The target is a Rieske (2Fe-2S) protein from Cytophagales.

Target sequence: MIKLFSSEEEATQQVPLGKSVLLRAADANGEEEKICLSHTKDGFFAVQNTCTHAGEDLHKGFINEQNEIVCPLHSYCFNLKTGHATRGNATSLKTYRLEWKNDEATNQKALFIDL

Starting antibody Fv, numbered sequentially along each chain: VH: QVQLTESGPGLVAPSQSLSITCTVSGFSLTSYEVHWVRQPPGKGLEWLVVIFIDGSTYYNSALKSRLSISKDNSKSQVFLKMNSLQTDDTAMYYCARLGRDDYWGQGTTLTVSS VL: DIELTQSPATLSVTPGDSVSLSCRASQSISNVLHWYQQKSHESPRLLIKYVSQSVSGIPSRFSGSGSGTDFTLSINSVETEDFGMYFCQQSFIEPLTFGGGTKLEIK

Computed backbone of the complex, before any changes:
């Protein structure tokens, strides 16, 4: 797993509640992944940043009251936990597992992603 | 083979505008994003802007009010404009395809002087 | 914006020495740190991507390490063609940012 942020404070500063950001990171094969990291009331969720309908940048959309990412151009909705399309006829988004792990050196929980 | 080539005015007076064209070959602007980076003489590299495949953009926040970027996919060209030039905008300007494999243009020098 | 601080600003060495160049980020940038070489009057050249991944055409004497906020470029047995400027660069989060550079010069 790859560390994204060293603390909950750092993660929230970069991704405020209700917001999504684009992150880039390399996977195990050395390939760049573009990740939409979203901060919801239920915590953080990570999905592919490319909308499966027409290739839009999902981080430019918004998070609705059902904790779905809404694509900015065609208003396709996707469940952030499962990646499934909930409005529109689109292939599911790739999801990434996130884990908070205690960092014993700092006594803070760091956010990790499985790419 | 991948190539990027910058073309610009060379010398510009203060308060005027910069317009630089990046012409690319060996790849499509519908498949790769393009970045602009500048380097003042004897100094470090400063990232300016990216234009993504879908035409959306992200600007360096310090320069956002003075920059604009656009592209023409059919002509394989990316256009950078910067307004209200000052002498400290004097730099080498590069366009680049960054990421998995990097390709940089040779750069074009801009001098902002009276 | 994520600030990258490189040290030392200048490193004077004799060919054959092994050296390490430091890059420190103002916040976590995960594994998204790249190293560039720039010689006089040339465009930057990518040496190492994603902390430690090799780049085609780059000599094996260049290697990278680190994670989170602290990163190192190592050059094993410096050769005369290695003198020039070295920059780190992050692309984890926009805006992309570069370090101020380390000049590697002959002693």
């Amino acid at each position: 797993m790859i560390k994204l942020f060293s603390s909950e404070e750092e993660a929230t500063q970069q991704v405020p509640l209700g917001k999504s950001v684009l992150l880039r990171a390399a996977d195990a094969n050395g390939e760049e992944e573009k990740i939409c990291l979203s901060h919801t009331k239920d915590g953080f969720f990570a999905v592919q940043n490319t909308c499966t309908h027409a290739g839009e940048d999902l981080h430019k959309g918004f998070i609705n009251e059902q904790n779905e990412i809404v694509c900015p151009l065609h208003s396709y909705c996707f469940n952030l936990k499962t990646g499934h399309a909930t409005r529109g006829n689109a292939t599911s988004l790739k999801t990434y597992r996130l884990e908070w792990k205690n960092d014993e050196a700092t006594n803070q929980k760091a956010l990790f992603i499985d790419l | 083979q991948v190539q990027l080539t910058e073309s610009g005015p060379g010398l510009v007076a203060p308060s005027q505008s910069l317009s630089i064209t990046c012409t690319v070959s060996g790849f499509s602007l519908t498949s790769y994003e393009v970045h602009w980076v500048r380097q003042p003489p004897g100094k470090g590299l400063e990232w300016l802007v990216v234009i993504f495949i879908d035409g959306s953009t992200y600007y360096n926040s310090a320069l956002k009010s003075r920059l604009s970027i656009s592209k023409d996919n059919s002509k394989s060209q990316v256009f950078l404009k910067m307004n209200s030039l000052q002498t400290d905008d004097t730099a080498m300007y590069y366009c680049a395809r960054l990421g998995r494999d990097d390709y940089w243009g040779q750069g074009t020098t801009l001098t902002v002087s009276s | 914006d994520i600030e990258l601080t490189q040290s030392p600003a200048t490193l004077s060495v004799t060919p054959g020495d092994s050296v390490s160049l430091s890059c420190r980020a103002s916040q976590s940038i995960s594994n998204v740190l790249h190293w560039y070489q720039q010689k006089s009057h040339e465009s930057p050249r990518l040496l190492i991507k994603y902390v430690s991944q090799s780049v085609s055409g780059i000599p094996s004497r260049f290697s990278g390490s680190g994670s989170g906020t602290d990163f190192t470029l190592s050059i094993n047995s410096v050769e005369t063609e290695d003198f020039g400027m070295y920059f780190c660069q992050q692309s984890f989060i926009e805006p992309l940012t570069f370090g101020g550079g380390t000049k590697l010069e002959i002693k």

Every structure here is computed, and every judgement of binding comes from a prediction of the interface rather than a measurement.

The first round makes four light-chain mutations: S28H, S91E, I93H and E94D. Ser28 hydrogen-bonds to the target's Ser6 and Glu10, Ser91 grazes its Arg24, Ile93 lies against its Phe5, Gln14 and Leu23, and Glu94 forms a salt bridge with Arg24. Together the mutations greatly weaken predicted binding. The variant cannot be placed reliably, so there are no new contacts to read. A polar histidine may suit the Phe5–Leu23 patch poorly, but no single change can be blamed.

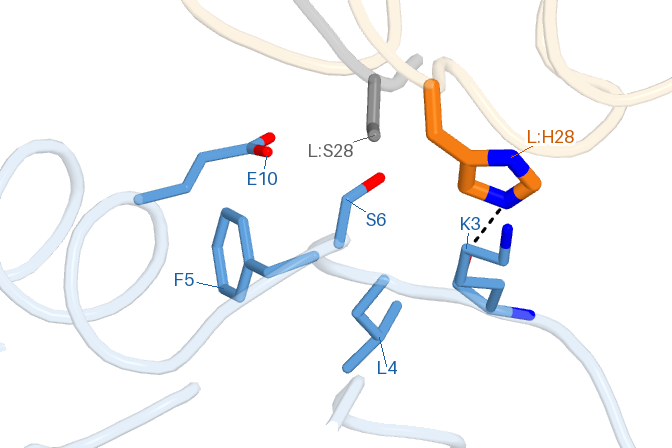
Light-chain S28H near target Leu4, Ser6 and Glu10, with the old side chain gray, the new one orange and the target's residues blue. The close-ups each come from a single predicted structure, whose polar contacts are dashed; only those that persist from model to model count as bonds in the text.

Next, heavy-chain E33L, D54E and S56P come with light-chain S28G. Heavy-chain Glu33 pairs with target Arg24 and Lys34, Asp54 sits near the like-charged target Asp57, and Ser56 hydrogen-bonds to target Asp57 and Lys60. Light-chain Ser28 has its bonds to Ser6 and Glu10. The variant is predicted to fall far short of the running best, and its docking is uncertain. Leucine cannot form Glu33's salt bridges, and proline and glycine lack serine's hydroxyl, so the combined loss of polar contacts is a plausible cause.

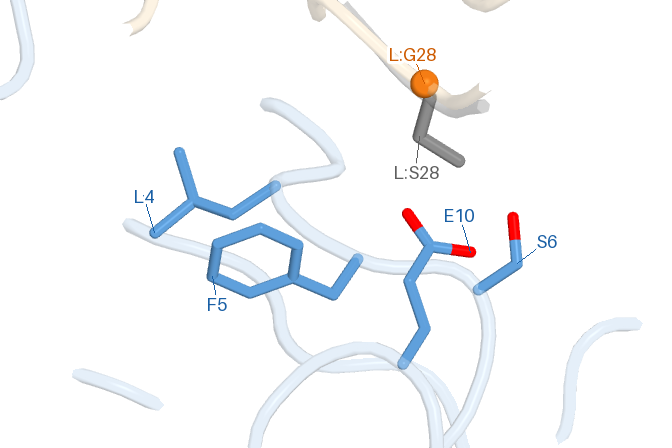
Light-chain S28G beside target Phe5, Ser6 and Glu10.

Heavy-chain E33Y and S56G, with light-chain S28A and L96Y, revisit three of those polar residues and add Leu96, which only brushes target Arg24. The computed verdict is a large loss, again without a trustworthy binding mode. All three rounds have replaced light-chain Ser28 and two have removed heavy-chain Glu33, which casts suspicion on both changes without isolating either.

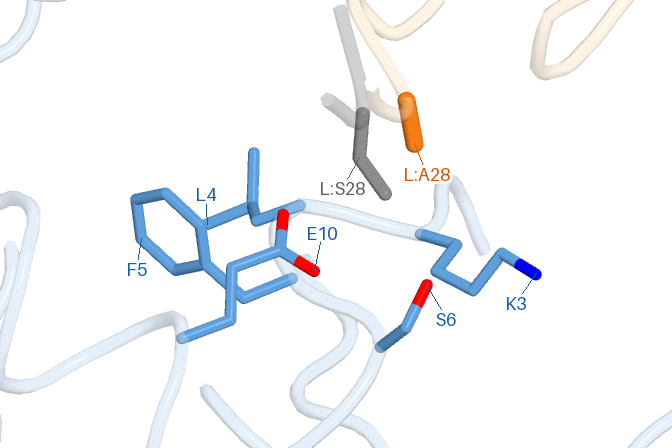
Light-chain S28A beside target Phe5, Ser6 and Glu10.

Light-chain L96Q then changes that CDR-L3 leucine at the edge of Arg24 on its own. It strengthens predicted binding and becomes the running best. Gln96 is just as marginal a contact. Elsewhere, heavy-chain Asp54 gains a hydrogen bond to the backbone of target Asp57, while light-chain Asn31, Tyr50 and Gln53 lose some of their hold on the target. An amide may be a better neighbour for arginine than leucine is, but the contacts do not really explain the gain.

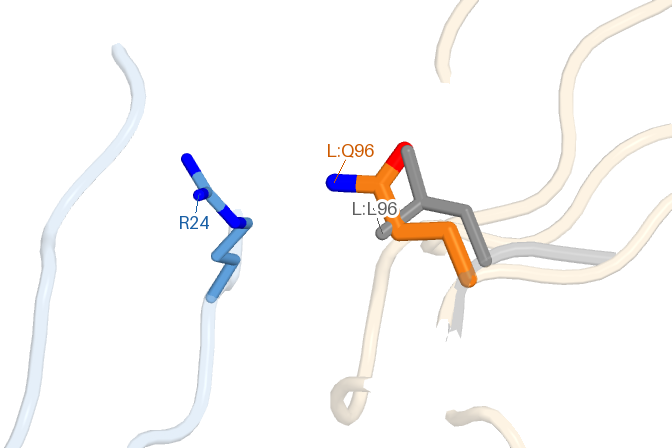
Light-chain L96Q and target Arg24.

Heavy-chain H35W enlarges a CDR-H1 histidine that also just reaches target Arg24. The modelled binder does far worse than the running best. Trp35 adds no real contact, and CDR-H2 rearranges: Phe52 leaves target Leu22, and Asp54 and Ser56 lose their bonds to target Asp57, though Ser56 picks one up to Lys60. The indole is probably too bulky here and disturbs the neighbouring loop.

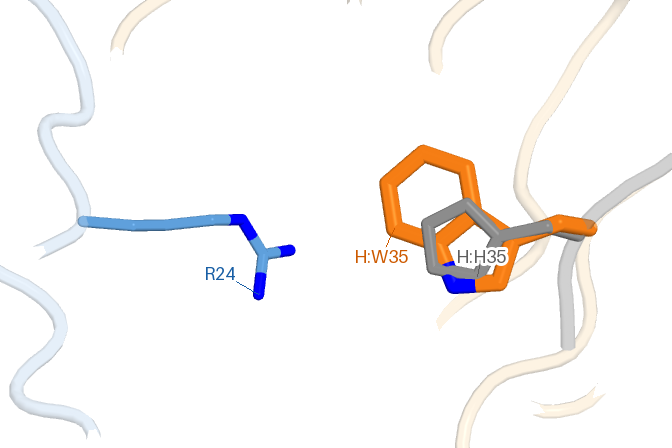
Heavy-chain H35W and target Arg24.

The next round combines heavy-chain S56H with light-chain S30F and E94I. Ser56 contacts target Asp57 and Lys60, Ser30 hydrogen-bonds to the backbone of target Lys3, and Glu94 pairs with target Arg24. The prediction is a large loss, with no dependable placement on the target. Isoleucine forfeits the salt bridge, and rings may be too large for the serine sites, but these effects cannot be separated.

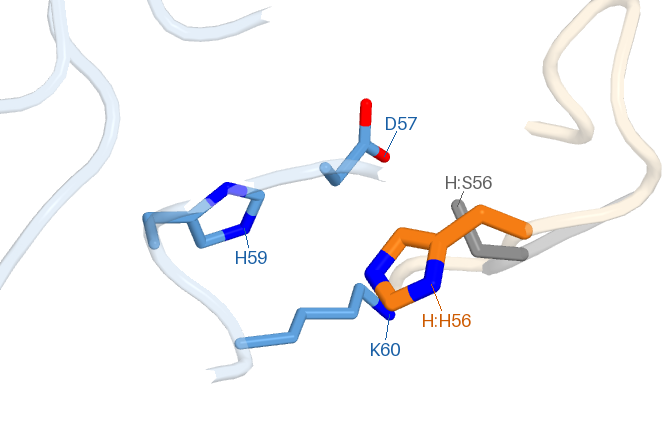
Heavy-chain S56H, laid onto the earlier design's pose, near target Asp57, His59 and Lys60.

Heavy-chain F52L trims the CDR-H2 ring that rests on target Leu22. Predicted binding stays about the same, and the mutation is not kept. Leu52 only skims target Leu22, Arg24 and Asp57, but heavy-chain Tyr58 now contacts Leu22 and hydrogen-bonds to target His59. The neighbour seems to make up for the missing ring.

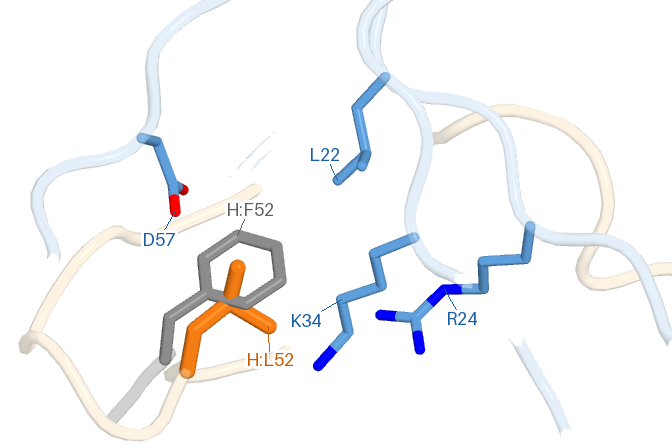
Heavy-chain F52L among target Leu22, Arg24 and Asp57.

Light-chain S30A removes the CDR-L1 hydroxyl that bonds to the backbone of target Lys3. The binder is predicted to outperform the running best and takes its place. Ala30 makes only light contact with target Ile2 and Lys3, and nothing replaces the hydrogen bond, so the contacts leave the gain unexplained. Perhaps the bond did not repay the cost of stripping water from the hydroxyl.

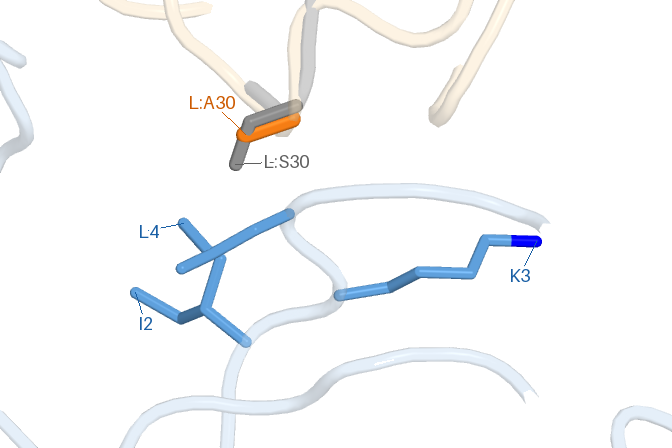
Light-chain S30A beside target Ile2, Lys3 and Leu4.

Heavy-chain H35F is tried with light-chain Q27M, F92W and E94D. His35 borders target Arg24, Glu94 pairs with it, and Gln27 contacts target Glu10 and hydrogen-bonds to Gln14. Phe92 nestles against target Leu4, Phe5 and Leu23, with a backbone-to-backbone bond to Arg24. The computed result is a large loss. Phe35 stays peripheral and Asp94 keeps the salt bridge. Trp92 keeps the backbone bond but trades Phe5 for contact with Arg24 and Ala25. Met27 reaches Phe5 but cannot retain the Gln14 hydrogen bond, and light-chain Ser28 loses bonds to Ser6 and Glu10. A poorer fit around Phe5 is one reading, though any of the mutations could contribute.

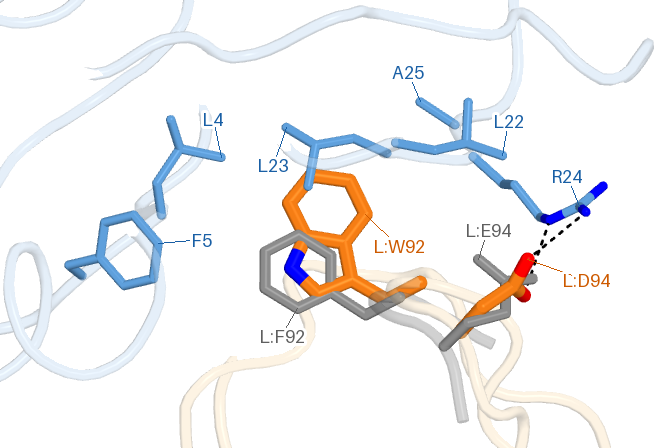
Light-chain F92W and E94D with target Leu4, Phe5, Leu23, Arg24 and Ala25.

Heavy-chain D54S and Y58F come with light-chain Q53F and I93L. Asp54 bonds to the backbone of target Asp57 but sits close to the negative charges of that residue and Glu56. Tyr58 has no stable partner, Gln53 grazes target Ala26 and Gly30, and Ile93 covers target Phe5, Gln14 and Leu23. The set strengthens predicted binding, and all four are carried forward. Ser54 hydrogen-bonds to Asp57 without the charge clash, and Phe53 lies across the target's Ala28–Asn29–Gly30 turn. Leu93 keeps Gln14 and Leu23, while Phe58 still has no lasting contact. Less repulsion and the new ring contact are the likeliest reasons, though neither is tested alone.

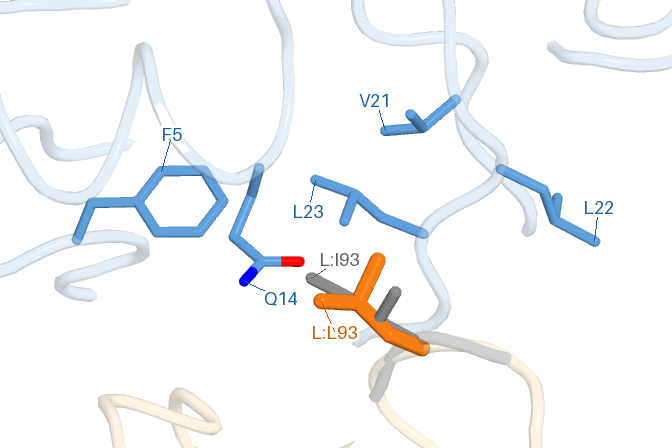
Light-chain I93L near target Phe5, Gln14 and Leu23.

Heavy-chain F52L returns, now with heavy-chain R100T and light-chain I29V. Phe52 rests on target Leu22, Arg100 in CDR-H3 forms a salt bridge with target Glu31, and Ile29 has no consistent target contact. The variant is predicted to beat the running best and replaces it. Leu52 and Thr100 touch the target only lightly, and Val29 stays out of the interface. Heavy-chain Phe58 settles on Leu22 and Ser56 bonds to target Lys60, while light-chain Ser28 loses hydrogen bonds to Ser6 and Glu10. The Glu31 salt bridge is evidently dispensable here. F52L alone was neutral earlier, so the gain may come from its companions or the changed background.

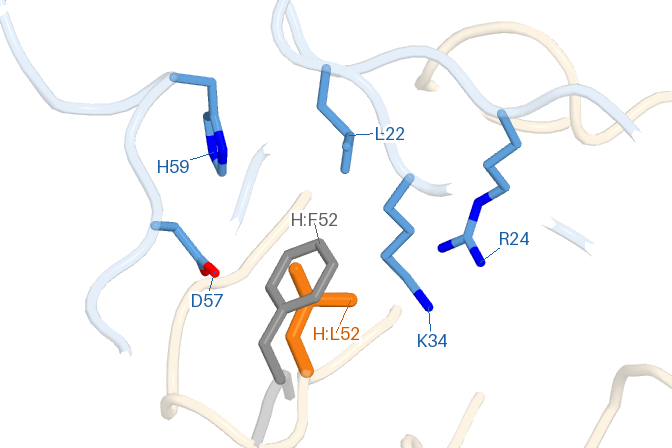
Heavy-chain F52L with target Leu22, Arg24, Asp57 and His59.

Heavy-chain S56A removes the hydroxyl that bonds to target Asp57 and Lys60. The predicted effect is neutral, and serine stays. Ala56 merely brushes both residues, suggesting that these bonds are worth little more than the ones water would supply.

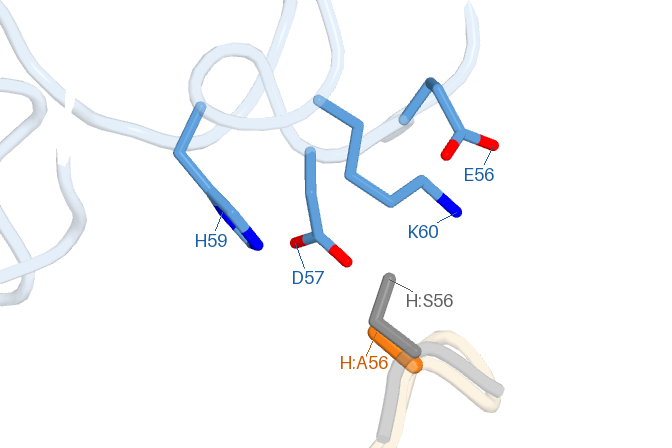
Heavy-chain S56A near target Asp57 and Lys60.

Heavy-chain S56N and T57S follow, with light-chain V32A and V55A. Besides the same serine, they replace Val32, which leans on target Arg24, and two residues with no regular target contact. Predicted binding is essentially unchanged, and none is kept. Asn56 hydrogen-bonds to target Glu56 and Asp57 and lies against Lys60, Ala32 largely withdraws from Arg24, and the other two remain uninvolved. These positions may be tolerant, or small effects may cancel.

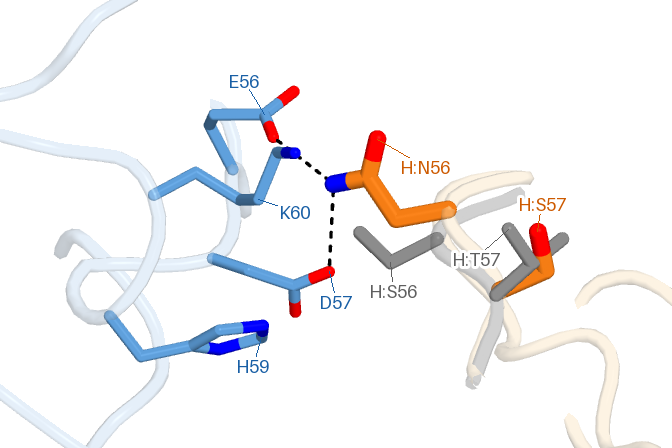
Heavy-chain S56N and T57S near target Glu56, Asp57 and Lys60.

Light-chain F92Y adds a hydroxyl to the ring set against target Leu4, Phe5 and Leu23. The modelled binder underperforms the running best. Tyr92 keeps the backbone bond to Arg24 and gains a hydrogen bond to the Leu4 backbone, but it loses Phe5, and light-chain Ala30 loses the contact it had by now made with Leu4. The new bond apparently does not make up for the lost hydrophobic packing. Trp92 gave up Phe5 too, which suggests the site is sized for phenylalanine.

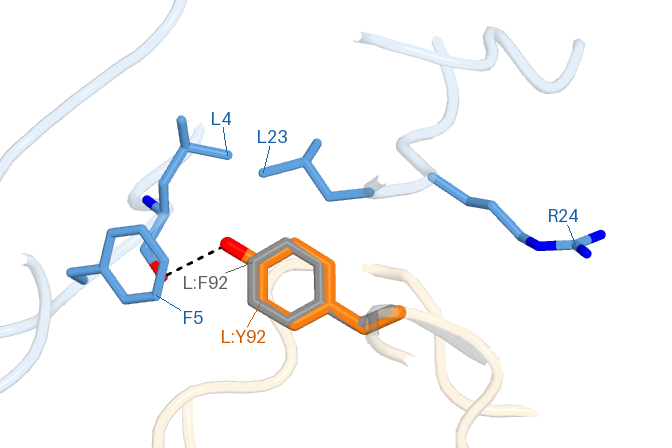
Light-chain F92Y among target Leu4, Phe5, Leu23 and Arg24.

Heavy-chain L52H replaces the leucine that skims target Leu22, Arg24 and Asp57. The computed verdict is neutral, so leucine stays. His52 hydrogen-bonds to Arg24, as does the backbone of light-chain Ser91. Arg24 already has two glutamate partners, so further bonds may add little.

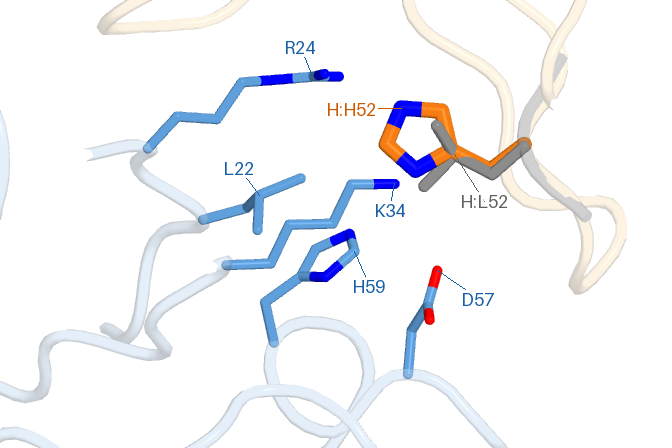
Heavy-chain L52H with target Leu22, Arg24 and Asp57.

The best design overall carries heavy-chain F52L, D54S, Y58F and R100T and light-chain I29V, S30A, Q53F, I93L and L96Q. It is predicted to bind far better than the starting antibody, with a confidently modelled interface.

Final sequence: VH: QVQLTESGPGLVAPSQSLSITCTVSGFSLTSYEVHWVRQPPGKGLEWLVVILISGSTFYNSALKSRLSISKDNSKSQVFLKMNSLQTDDTAMYYCARLGTDDYWGQGTTLTVSS VL: DIELTQSPATLSVTPGDSVSLSCRASQSVANVLHWYQQKSHESPRLLIKYVSFSVSGIPSRFSGSGSGTDFTLSINSVETEDFGMYFCQQSFLEPQTFGGGTKLEIK

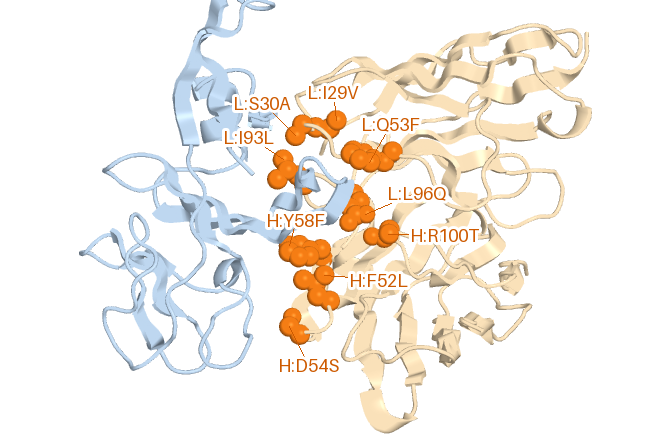
The whole final complex, with the target pale blue, the binder pale orange and the side chains that differ from the start as orange spheres.

The predictions favor a binder that covers the target's Leu4–Phe5–Leu23 patch with light-chain Phe92, helped by an aliphatic residue at 93, and that flanks target Arg24 with heavy-chain Glu33 and light-chain Glu94. The support for these acids is indirect, since they were only changed alongside other residues. The same goes for light-chain Gln27 and Ser28, which supply hydrogen bonds on the Phe5 side.

Around that core, the clearest predicted preferences are light-chain Ala30 over serine and Gln96 over leucine. The improved combinations also point to a neutral hydrogen-bonder at heavy-chain 54 facing target Asp57, and to aromatic rings at light-chain 53 over the Ala28–Gly30 turn and heavy-chain 58 against Leu22. Heavy-chain 52 accepts phenylalanine, leucine or histidine, heavy-chain 56 accepts serine, alanine or asparagine, and heavy-chain 100 need not be charged.

The predictions argue against tryptophan at heavy-chain 35, a ring larger than phenylalanine at light-chain 92, and probably an acid beside the target's Glu56 and Asp57. They also discourage trading hydrophobic fit for an extra hydrogen bond.